The starting design is an antibody Fv set against a DUF4279 domain-containing protein from Streptomyces, spanning a group of strands and a neighbouring loop. All structures and binding effects here are computed, and none has been measured.

Target: MIEIAQITSLLGIDPDRTVAVGQVPSGSVLRKPASRNTWQIIESGDDSADVDEMLRRICGRLGPVREEIRSLRNAGCEVMVSVIQYLAAADRTGPGFSMDSATLEFISFVGAELDVDQYVIE

Starting design: VH: EVQLQESGPGLVKPSETLSLTCTVSGFKVKFRTLSWVRQPPGKGLEWLGVMNSNDDTVYNSVFKSRLTISKDNSKNQVSLKLSSVTAADTAVYYCARLAEFLNFYPYWGQGTLVTVSS VL: DIVLTQSPDSLAVSLGERATINCRASESLELDGTILLHWFQQKPGQPPKLLIYRGSKRMSGIPDRFSGSGSRTDFTLTISSLQAEDVAVYYCHQTKSGVQTFGGGTKVEIK

This is the structural model for those sequences.
Amino acid sequence: MIEIAQITSLLGIDPDRTVAVGQVPSGSVLRKPASRNTWQIIESGDDSADVDEMLRRICGRLGPVREEIRSLRNAGCEVMVSVIQYLAAADRTGPGFSMDSATLEFISFVGAELDVDQYVIE
Amino acid sequence: EVQLQESGPGLVKPSETLSLTCTVSGFKVKFRTLSWVRQPPGKGLEWLGVMNSNDDTVYNSVFKSRLTISKDNSKNQVSLKLSSVTAADTAVYYCARLAEFLNFYPYWGQGTLVTVSS
Amino acid sequence: DIVLTQSPDSLAVSLGERATINCRASESLELDGTILLHWFQQKPGQPPKLLIYRGSKRMSGIPDRFSGSGSRTDFTLTISSLQAEDVAVYYCHQTKSGVQTFGGGTKVEIK
């Protein structure tokens, strides 16, 4: 519905990753052209990375345009924050992460859903 | 805790449509990729199809004309329909969840047996 | 669709001995430097259990007697010292193509 270029223009921020309708997403298990546009900001780290810090970085990048993001959500875009953790078997204490109040306020303001996905792998 | 549970009628008459539901907890189907796999008694695993978070699907070529995968995000469910069934469709049916971006299936339901018999 | 051919169909191995299971693919299972071949163990009345992912990586909790090797079209699952609890059917599985096929299975028994 809304074009990727329109999102970039509205936010004034270059995305870290995009997938346009008709493109086969990199790393997709389906190996099939996408049926939806996707626009993403990504923070990532190694085994020592702090999820709270990465969330703060995302909020720092997107906070100035929170009104514009909210307008995209009100126009029918889905807004989501996804946390993905790959945990070593030796790290069995059940790692957690925290979010500060500014991060929570941002997520709420833009109407984002928060999704957390954790895997215990070698 | 990630859990998947298949449910369905147990018995289906030939030529009718087999309908199964995979109800999940510990994650939302809206954000995940799930596959259906079956196993006829005494036989090997047969992959049936997959649906991703964008509702895109790929089906096994053998079953493509009879197979539909759908989801209901509000109920946190993924469903399978297989039309025009025969005795060859008697199997244990599993749903499985992809480890997103790693492209393998670590999470499986316990399976549900469907018997096609008159 | 990618065909996965497992051999042998069944295998009887003495306790403590090596079990070797082969899987051959009809085309390369490598994509962008990643092997997309996985191994499952299945015991009677249970769902498949993932043992090895991406050719050689063990899932958390899998004993180190299980190892995977191979590249391109030829892959091997090895159980270095077979134990009683390893009696099961083993399947290779690929996620390189959108149609994500399984091998025919290899039944492992105690001799």
């Amino acid at each position: 519905m809304i074009e990727i270029a329109q999102i970039t223009s509205l936010l004034g921020i270059d995305p870290d990753r995009t997938v346009a309708v008709g493109q086969v997403p990199s790393g997709s298990v389906l190996r099939k052209p996408a049926s939806r546009n996707t626009w993403q900001i990504i923070e990532s780290g190694d085994d020592s990375a702090d999820v709270d810090e990465m969330l703060r970085r995302i909020c720092g990048r997107l906070g100035p345009v929170r009104e514009e993001i909210r307008s995209l959500r009100n126009a029918g875009c889905e807004v989501m924050v996804s946390v993905i953790q790959y945990l070593a078997a030796a790290d069995r204490t059940g790692p957690g992460f925290s979010m500060d109040s500014a991060t929570l306020e941002f997520i709420s303001f833009v109407g984002a859903e928060l999704d957390v996905d954790q895997y215990v792998i070698e | 805790e990630v859990q998947l549970q298949e449910s369905g009628p147990g018995l289906v008459k030939p030529s009718e449509t087999l309908s199964l539901t995979c109800t999940v907890s510990g994650f939302k189907v809206k954000f995940r990729t799930l596959s259906w796999v079956r196993q006829p008694p005494g036989k090997g695993l047969e992959w049936l199809g997959v649906m991703n978070s964008n509702d895109d699907t790929v089906y096994n070529s053998v079953f493509k004309s009879r197979l539909t995968i759908s989801k209901d995000n509000s109920k946190n469910q993924v469903s399978l329909k297989l039309s025009s069934v025969t005795a060859a469709d008697t199997a244990v049916y599993y749903c499985a969840r992809l480890a997103e971006f790693l492209n393998f299936y670590p999470y499986w339901g316990q399976g549900t047996l469907v018997t096609v018999s008159s | 669709d990618i065909v996965l051919t497992q051999s042998p169909d069944s295998l009887a191995v003495s306790l403590g001995e090596r079990a070797t299971i082969n899987c051959r693919a009809s085309e390369s299972l490598e994509l962008d430097g990643t092997i997309l071949l996985h191994w499952f163990q299945q015991k009677p009345g249970q769902p498949p259990k993932l043992l090895i992912y991406r050719g050689s990586k063990r899932m958390s909790g899998i004993p180190d007697r299980f190892s995977g090797s191979g590249s391109r079209t030829d892959f091997t699952l090895t159980i270095s010292s077979l134990q009683a609890e390893d009696v099961a059917v083993y399947y290779c599985h690929q996620t390189k193509s959108g149609v994500q096929t399984f091998g025919g299975g290899t039944k492992v028994e105690i001799k």

Numbering runs sequentially along each chain. Binder residues are marked heavy or light, and unmarked residues belong to the target.

On the strands, heavy K30, heavy R32 and heavy R97 form salt bridges along an acidic row of E113, D115 and D117, while heavy CDR3 rests on I84, Y86 and Y119. Both chains hold the loop from G27 to R36. This design is the current lead until a variant improves on it.

## Variant 1

What does heavy D56->I + heavy V58->Q + heavy R97->Y + heavy L102->F do?

Predicted binding is weaker. Heavy Y97 offers D117 a hydrogen bond in place of a salt bridge, and heavy I56 touches S35 without the former hydrogen bond. Either could contribute, despite added packing on Y119.

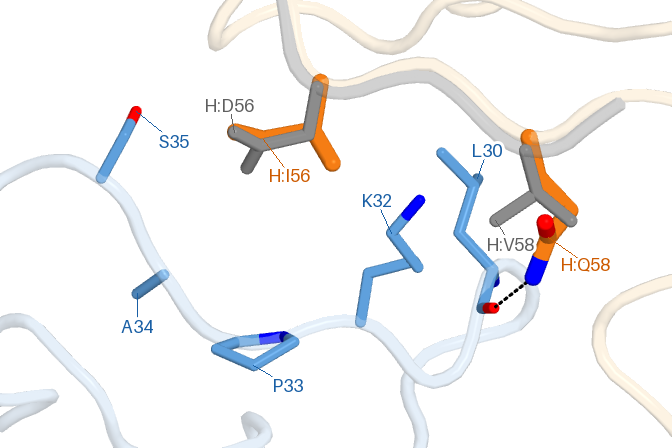
Heavy D56->I + heavy V58->Q near L30, K32 and S35, with old side chains gray, new ones orange and target residues blue. These views use one predicted model apiece and draw its polar contacts as dashes; some don't hold up in repeat predictions, and the text doesn't count them.

## Variant 2

How does heavy F101->G fare?

It is predicted to be tolerated, but is not adopted. Glycine gives up the ring's contact with I84, which suggests that this contact contributes little.

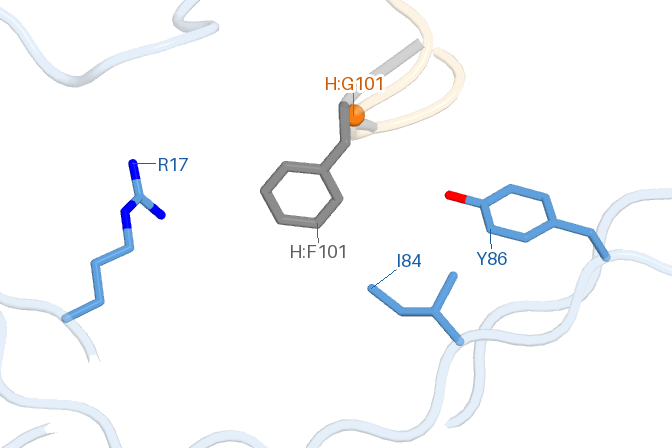
Heavy F101->G beside I84 and Y86.

## Variant 3

What follows from light Q100->W?

The result is a large predicted loss. Tryptophan still meets V29, but the heavy chain loses contacts with G27, R36 and Y119. The bulky ring may push the wider interface out of place.

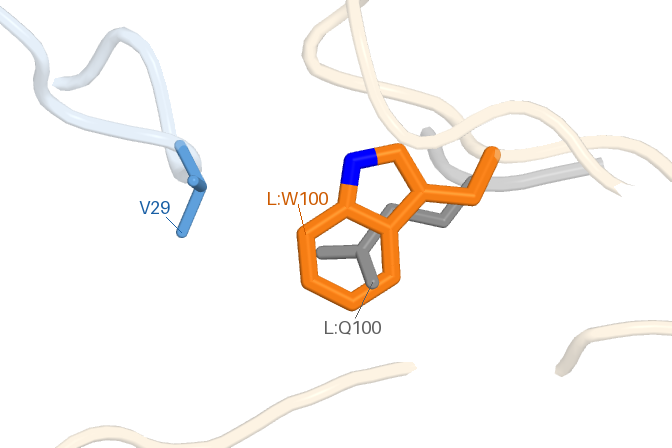
Light Q100->W beside V29.

## Variant 4

What about heavy V58->E + heavy N103->Y + light T95->G + light G98->D?

Predicted binding is much weaker. Heavy E58 and light D98 gain salt bridges to K32 and R31 respectively, and heavy Y103 adds a hydrogen bond to S28. Light G95, however, gives up its V29 contact and backbone bond to R31. Extra polar contacts evidently need not mean a better fit.

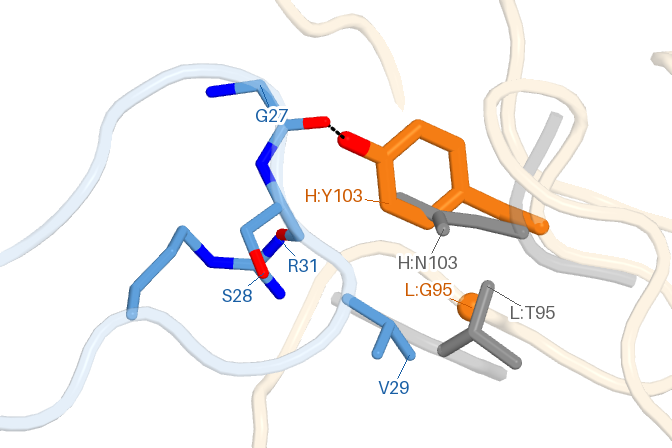
Heavy N103->Y + light T95->G near G27, S28, V29 and R31.

## Variant 5

How does heavy F31->R + heavy N103->F + light Q100->L compare?

By the model, it is far less likely to bind. Heavy R31 pairs with E78 and E113 but leaves D115, heavy F103 drops the hydrogen bond to the G27 backbone, and light L100 only grazes V29. No single cause can be separated out.

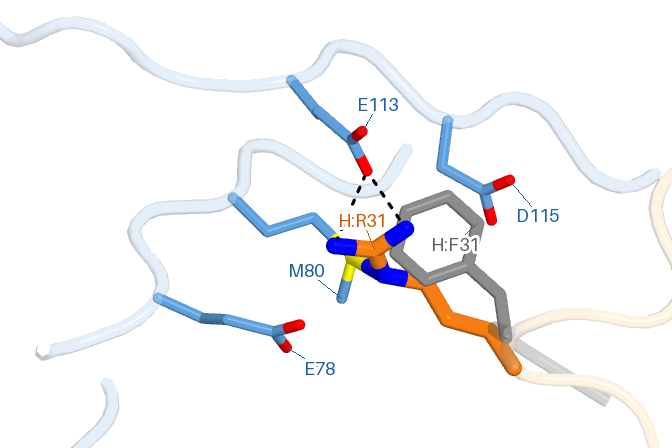
Heavy F31->R among E78, M80, E113 and D115.

## Variant 6

What comes of heavy D56->N + heavy T57->K + heavy L102->I + heavy Y107->M?

The set is predicted to be damaging. Heavy N56 bonds to the P33 backbone instead of S35, heavy K57 loses the backbone bond to K32, and heavy M107 leaves Y119. The hold on both loop and strands may loosen.

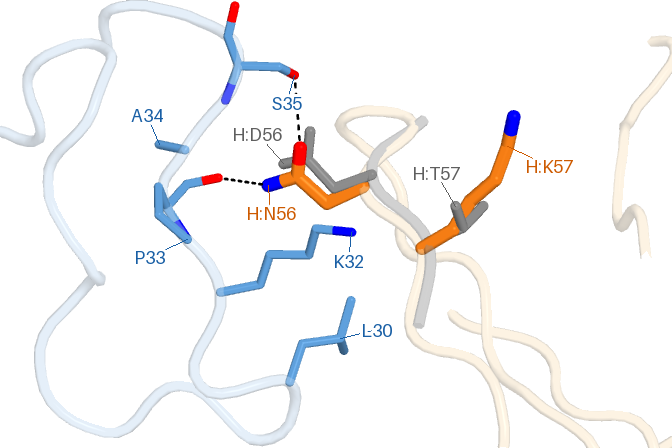
Heavy D56->N + heavy T57->K near K32, P33 and S35.

## Variant 7

What is the effect of heavy N52->D + heavy F101->L + light L36->E?

Predicted binding is about level, so the current lead stays. Heavy D52 keeps L30, heavy L101 reaches Y86 as well as I84, and light E36 gains a salt bridge to R31. Contacts lost elsewhere with Y119 and V29 may offset these additions.

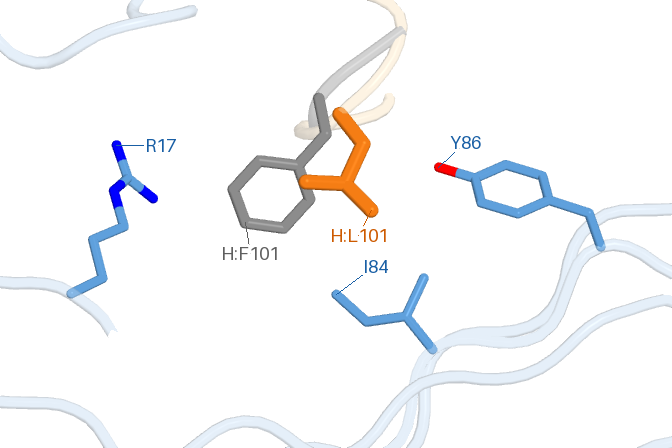
Heavy F101->L beside I84 and Y86.

## Variant 8

How does heavy T57->V + heavy N103->M + light G98->D turn out?

It brings a large predicted loss. Heavy V57 preserves the backbone bond to K32, but heavy M103 loses the hydrogen bond to G27. Light D98 presses on L30 and R31 while light T95 lets go of the loop, hinting at crowding where glycine leaves room.

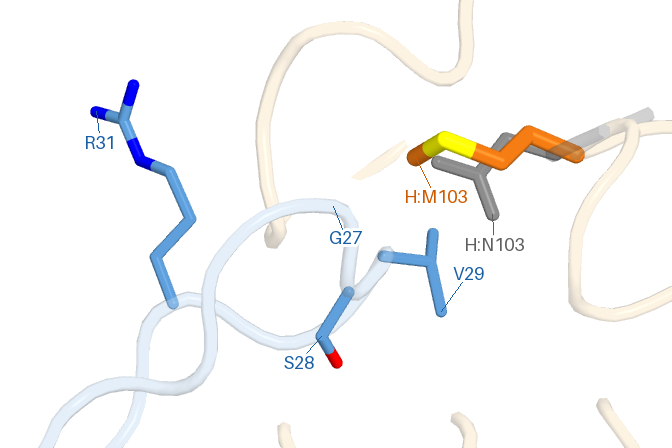
Heavy N103->M near G27, S28 and V29.

## Variant 9

What happens with heavy R32->V + light L31->I + light L36->Y + light T95->I?

Predicted binding is far weaker. Heavy V32 loses the salt bridges to D115 and D117, and light I95 lacks the backbone bond to R31. Taking a polar partner from the aspartates is a plausible cost, though it is not tested alone.

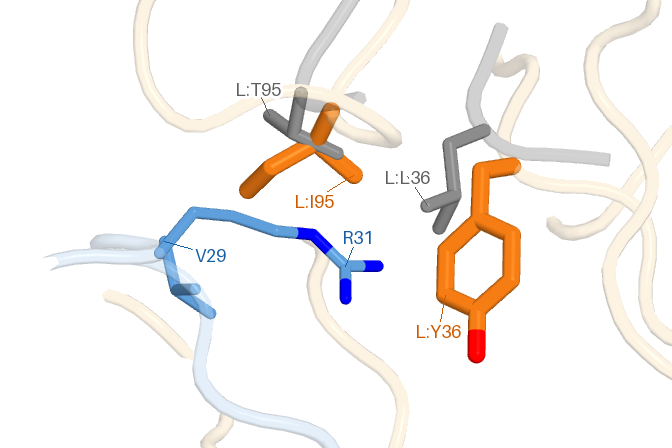
Light T95->I + light L36->Y with V29 and R31.

## Variant 10

Where does heavy R32->N + heavy N54->E + heavy F101->Y land?

It is predicted to be tolerated, leaving the current lead in place. Heavy N32 trades the salt bridges for hydrogen bonds to D117 and Y119, the other two positions keep their partners, and new contacts form with I121. Positive charge seems dispensable at heavy position 32.

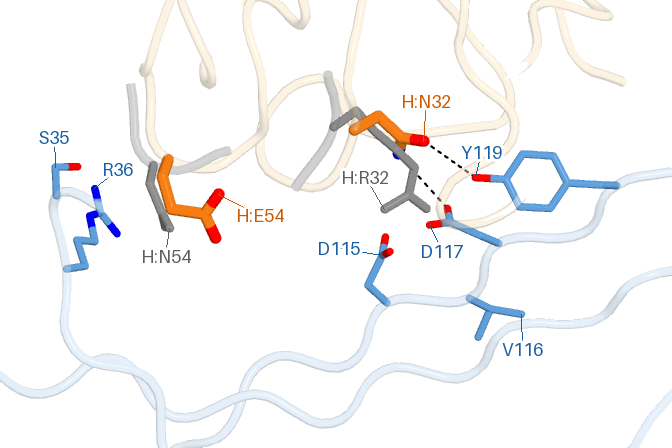
Heavy R32->N + heavy N54->E with R36, D115, D117 and Y119.

## Variant 11

What does heavy R32->Y do?

Predicted binding is stronger, and this becomes the current lead. Tyrosine replaces the salt bridges with hydrogen bonds to D115 and D117 and lies against both, while heavy L102 gains contact with Y119. A ring bearing a hydroxyl probably suits this spot because it covers the surface while still partnering the acids.

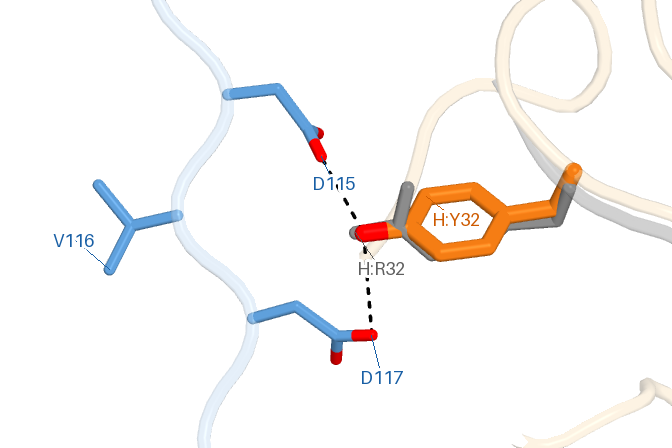
Heavy R32->Y beside D115, V116 and D117.

## Variant 12

How does light M59->L fare?

Predicted binding hardly changes, and the variant is set aside. Methionine has no lasting target contact, and leucine merely brushes V120 and E122.

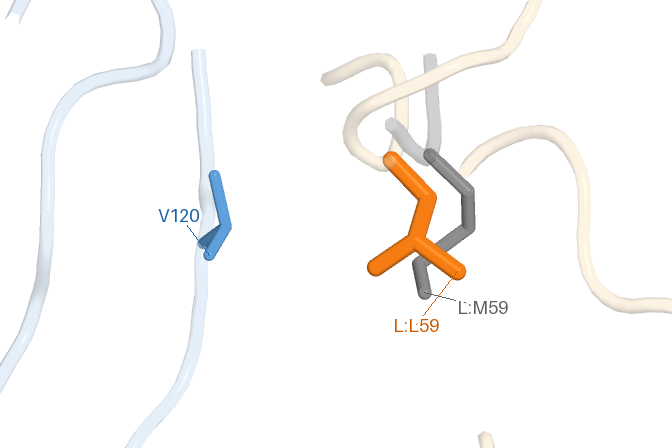
Light M59->L near V120.

## Variant 13

What about heavy F31->L + heavy V58->I + light R58->H + light S97->G?

This variant is less likely to bind, by the model. Heavy L31 keeps M80 and D115 but no longer reaches E113, whereas heavy I58 and light H58 retain their partners. Reduced coverage of the strands may be responsible, as heavy L102 also leaves Y119.

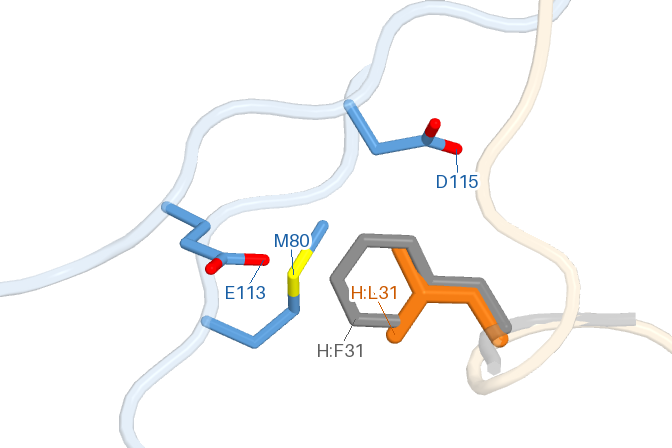
Heavy F31->L with M80, E113 and D115.

## Variant 14

What follows from heavy N52->D + heavy E100->P + light T95->I?

There is a predicted gain, and all three substitutions join the current lead. Where heavy E100 makes a backbone bond to Y119, proline nestles against I84 and Y119 and bonds through its backbone to Y86. It may help by stiffening CDR3 and removing a negative charge near D117. The other two keep their contacts with L30 and V29, and their share is unknown.

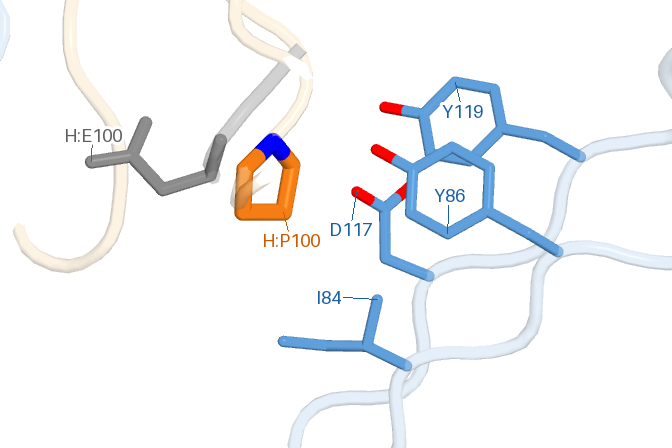
Heavy E100->P among I84, Y86, D117 and Y119.

## Variant 15

How does heavy F31->M + light S60->L + light G98->F compare?

It is predicted to be severely damaging. Heavy M31 loses E113, while light L60 stays on V120. Light F98 puts a ring against L30 and R31, and heavy N103 loses its bond to G27, perhaps because the added bulk disturbs the loop.

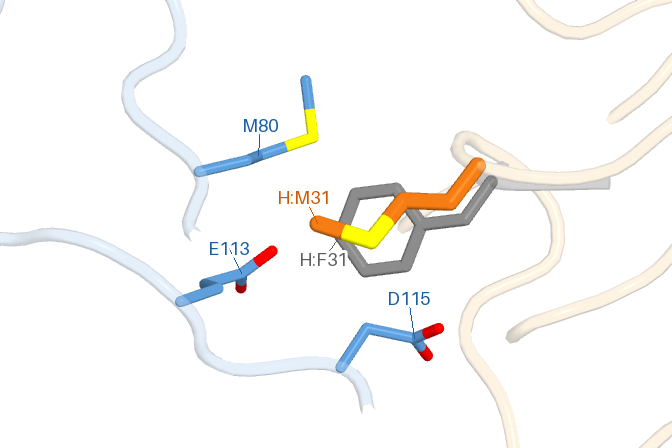
Heavy F31->M with M80, E113 and D115.

## Variant 16

What comes of heavy V58->L + heavy F101->L + light M59->L + light V99->P?

The set is predicted to be advantageous and is carried forward. Heavy L58 still lies on L30 and K32, heavy L101 stays on I84, and light L59 and light P99 have little or no target contact. Light S60 gains a backbone bond to V120, but the contacts do not clearly explain the result.

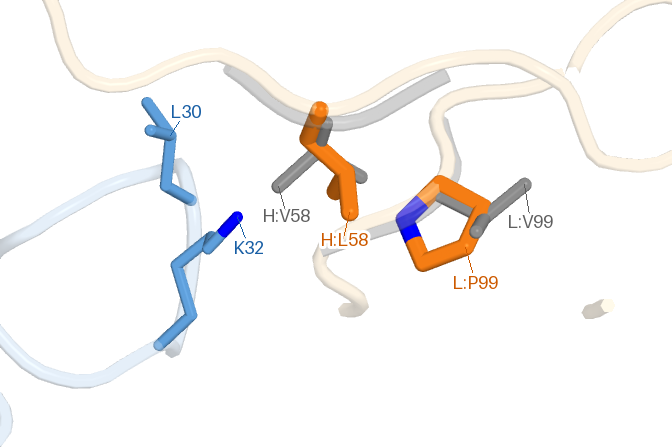
Heavy V58->L + light V99->P with L30 and K32.

## The resulting design

Variant 16 is the best overall, with much stronger predicted binding than the start. It carries heavy R32->Y + heavy N52->D + heavy V58->L + heavy E100->P + heavy F101->L + light M59->L + light T95->I + light V99->P.

Final design: VH: EVQLQESGPGLVKPSETLSLTCTVSGFKVKFYTLSWVRQPPGKGLEWLGVMDSNDDTLYNSVFKSRLTISKDNSKNQVSLKLSSVTAADTAVYYCARLAPLLNFYPYWGQGTLVTVSS VL: DIVLTQSPDSLAVSLGERATINCRASESLELDGTILLHWFQQKPGQPPKLLIYRGSKRLSGIPDRFSGSGSRTDFTLTISSLQAEDVAVYYCHQIKSGPQTFGGGTKVEIK

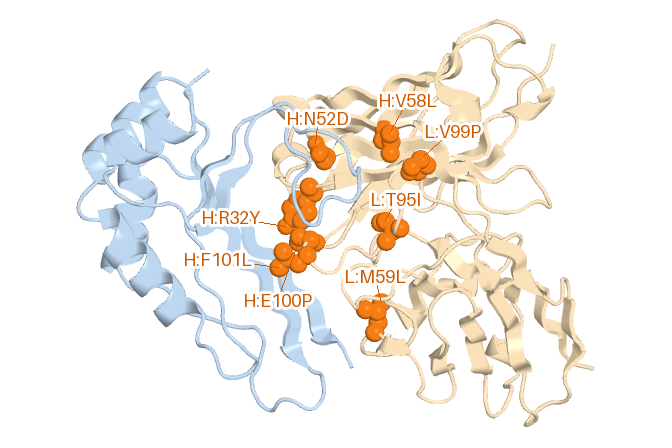
The final complex, with the target pale blue, the binder pale orange and side chains that differ from the start as orange spheres.

## What this target wants

Along the acidic row, the predictions favor aromatic cover mixed with positive charge. Heavy F31 spans M80, E113 and D115, and heavy Y32 hydrogen-bonds to D115. Heavy K28 and heavy K30 pair with E113, and heavy R97 with D117. The tyrosine is the only predicted gain traced to a single substitution.

On I84, Y86 and Y119, they favor a largely nonpolar heavy CDR3, including heavy P100, heavy L102 and heavy Y107, with latitude at heavy position 101. The target loop appears to want aliphatic side chains against V29 and L30, as from heavy L58 and heavy L98. It also takes hydrogen bonds from heavy N103 at G27 and heavy D56 at S35.

The predictions argue most directly against tryptophan at light position 100. They also discourage replacing heavy F31, heavy D56, heavy N103 or light G98, or putting valine at heavy position 32, although that evidence comes only from combinations. No variant that adds a salt bridge to R31 or K32 brings a predicted gain, so preserving the loop's close fit looks more useful than matching its charges.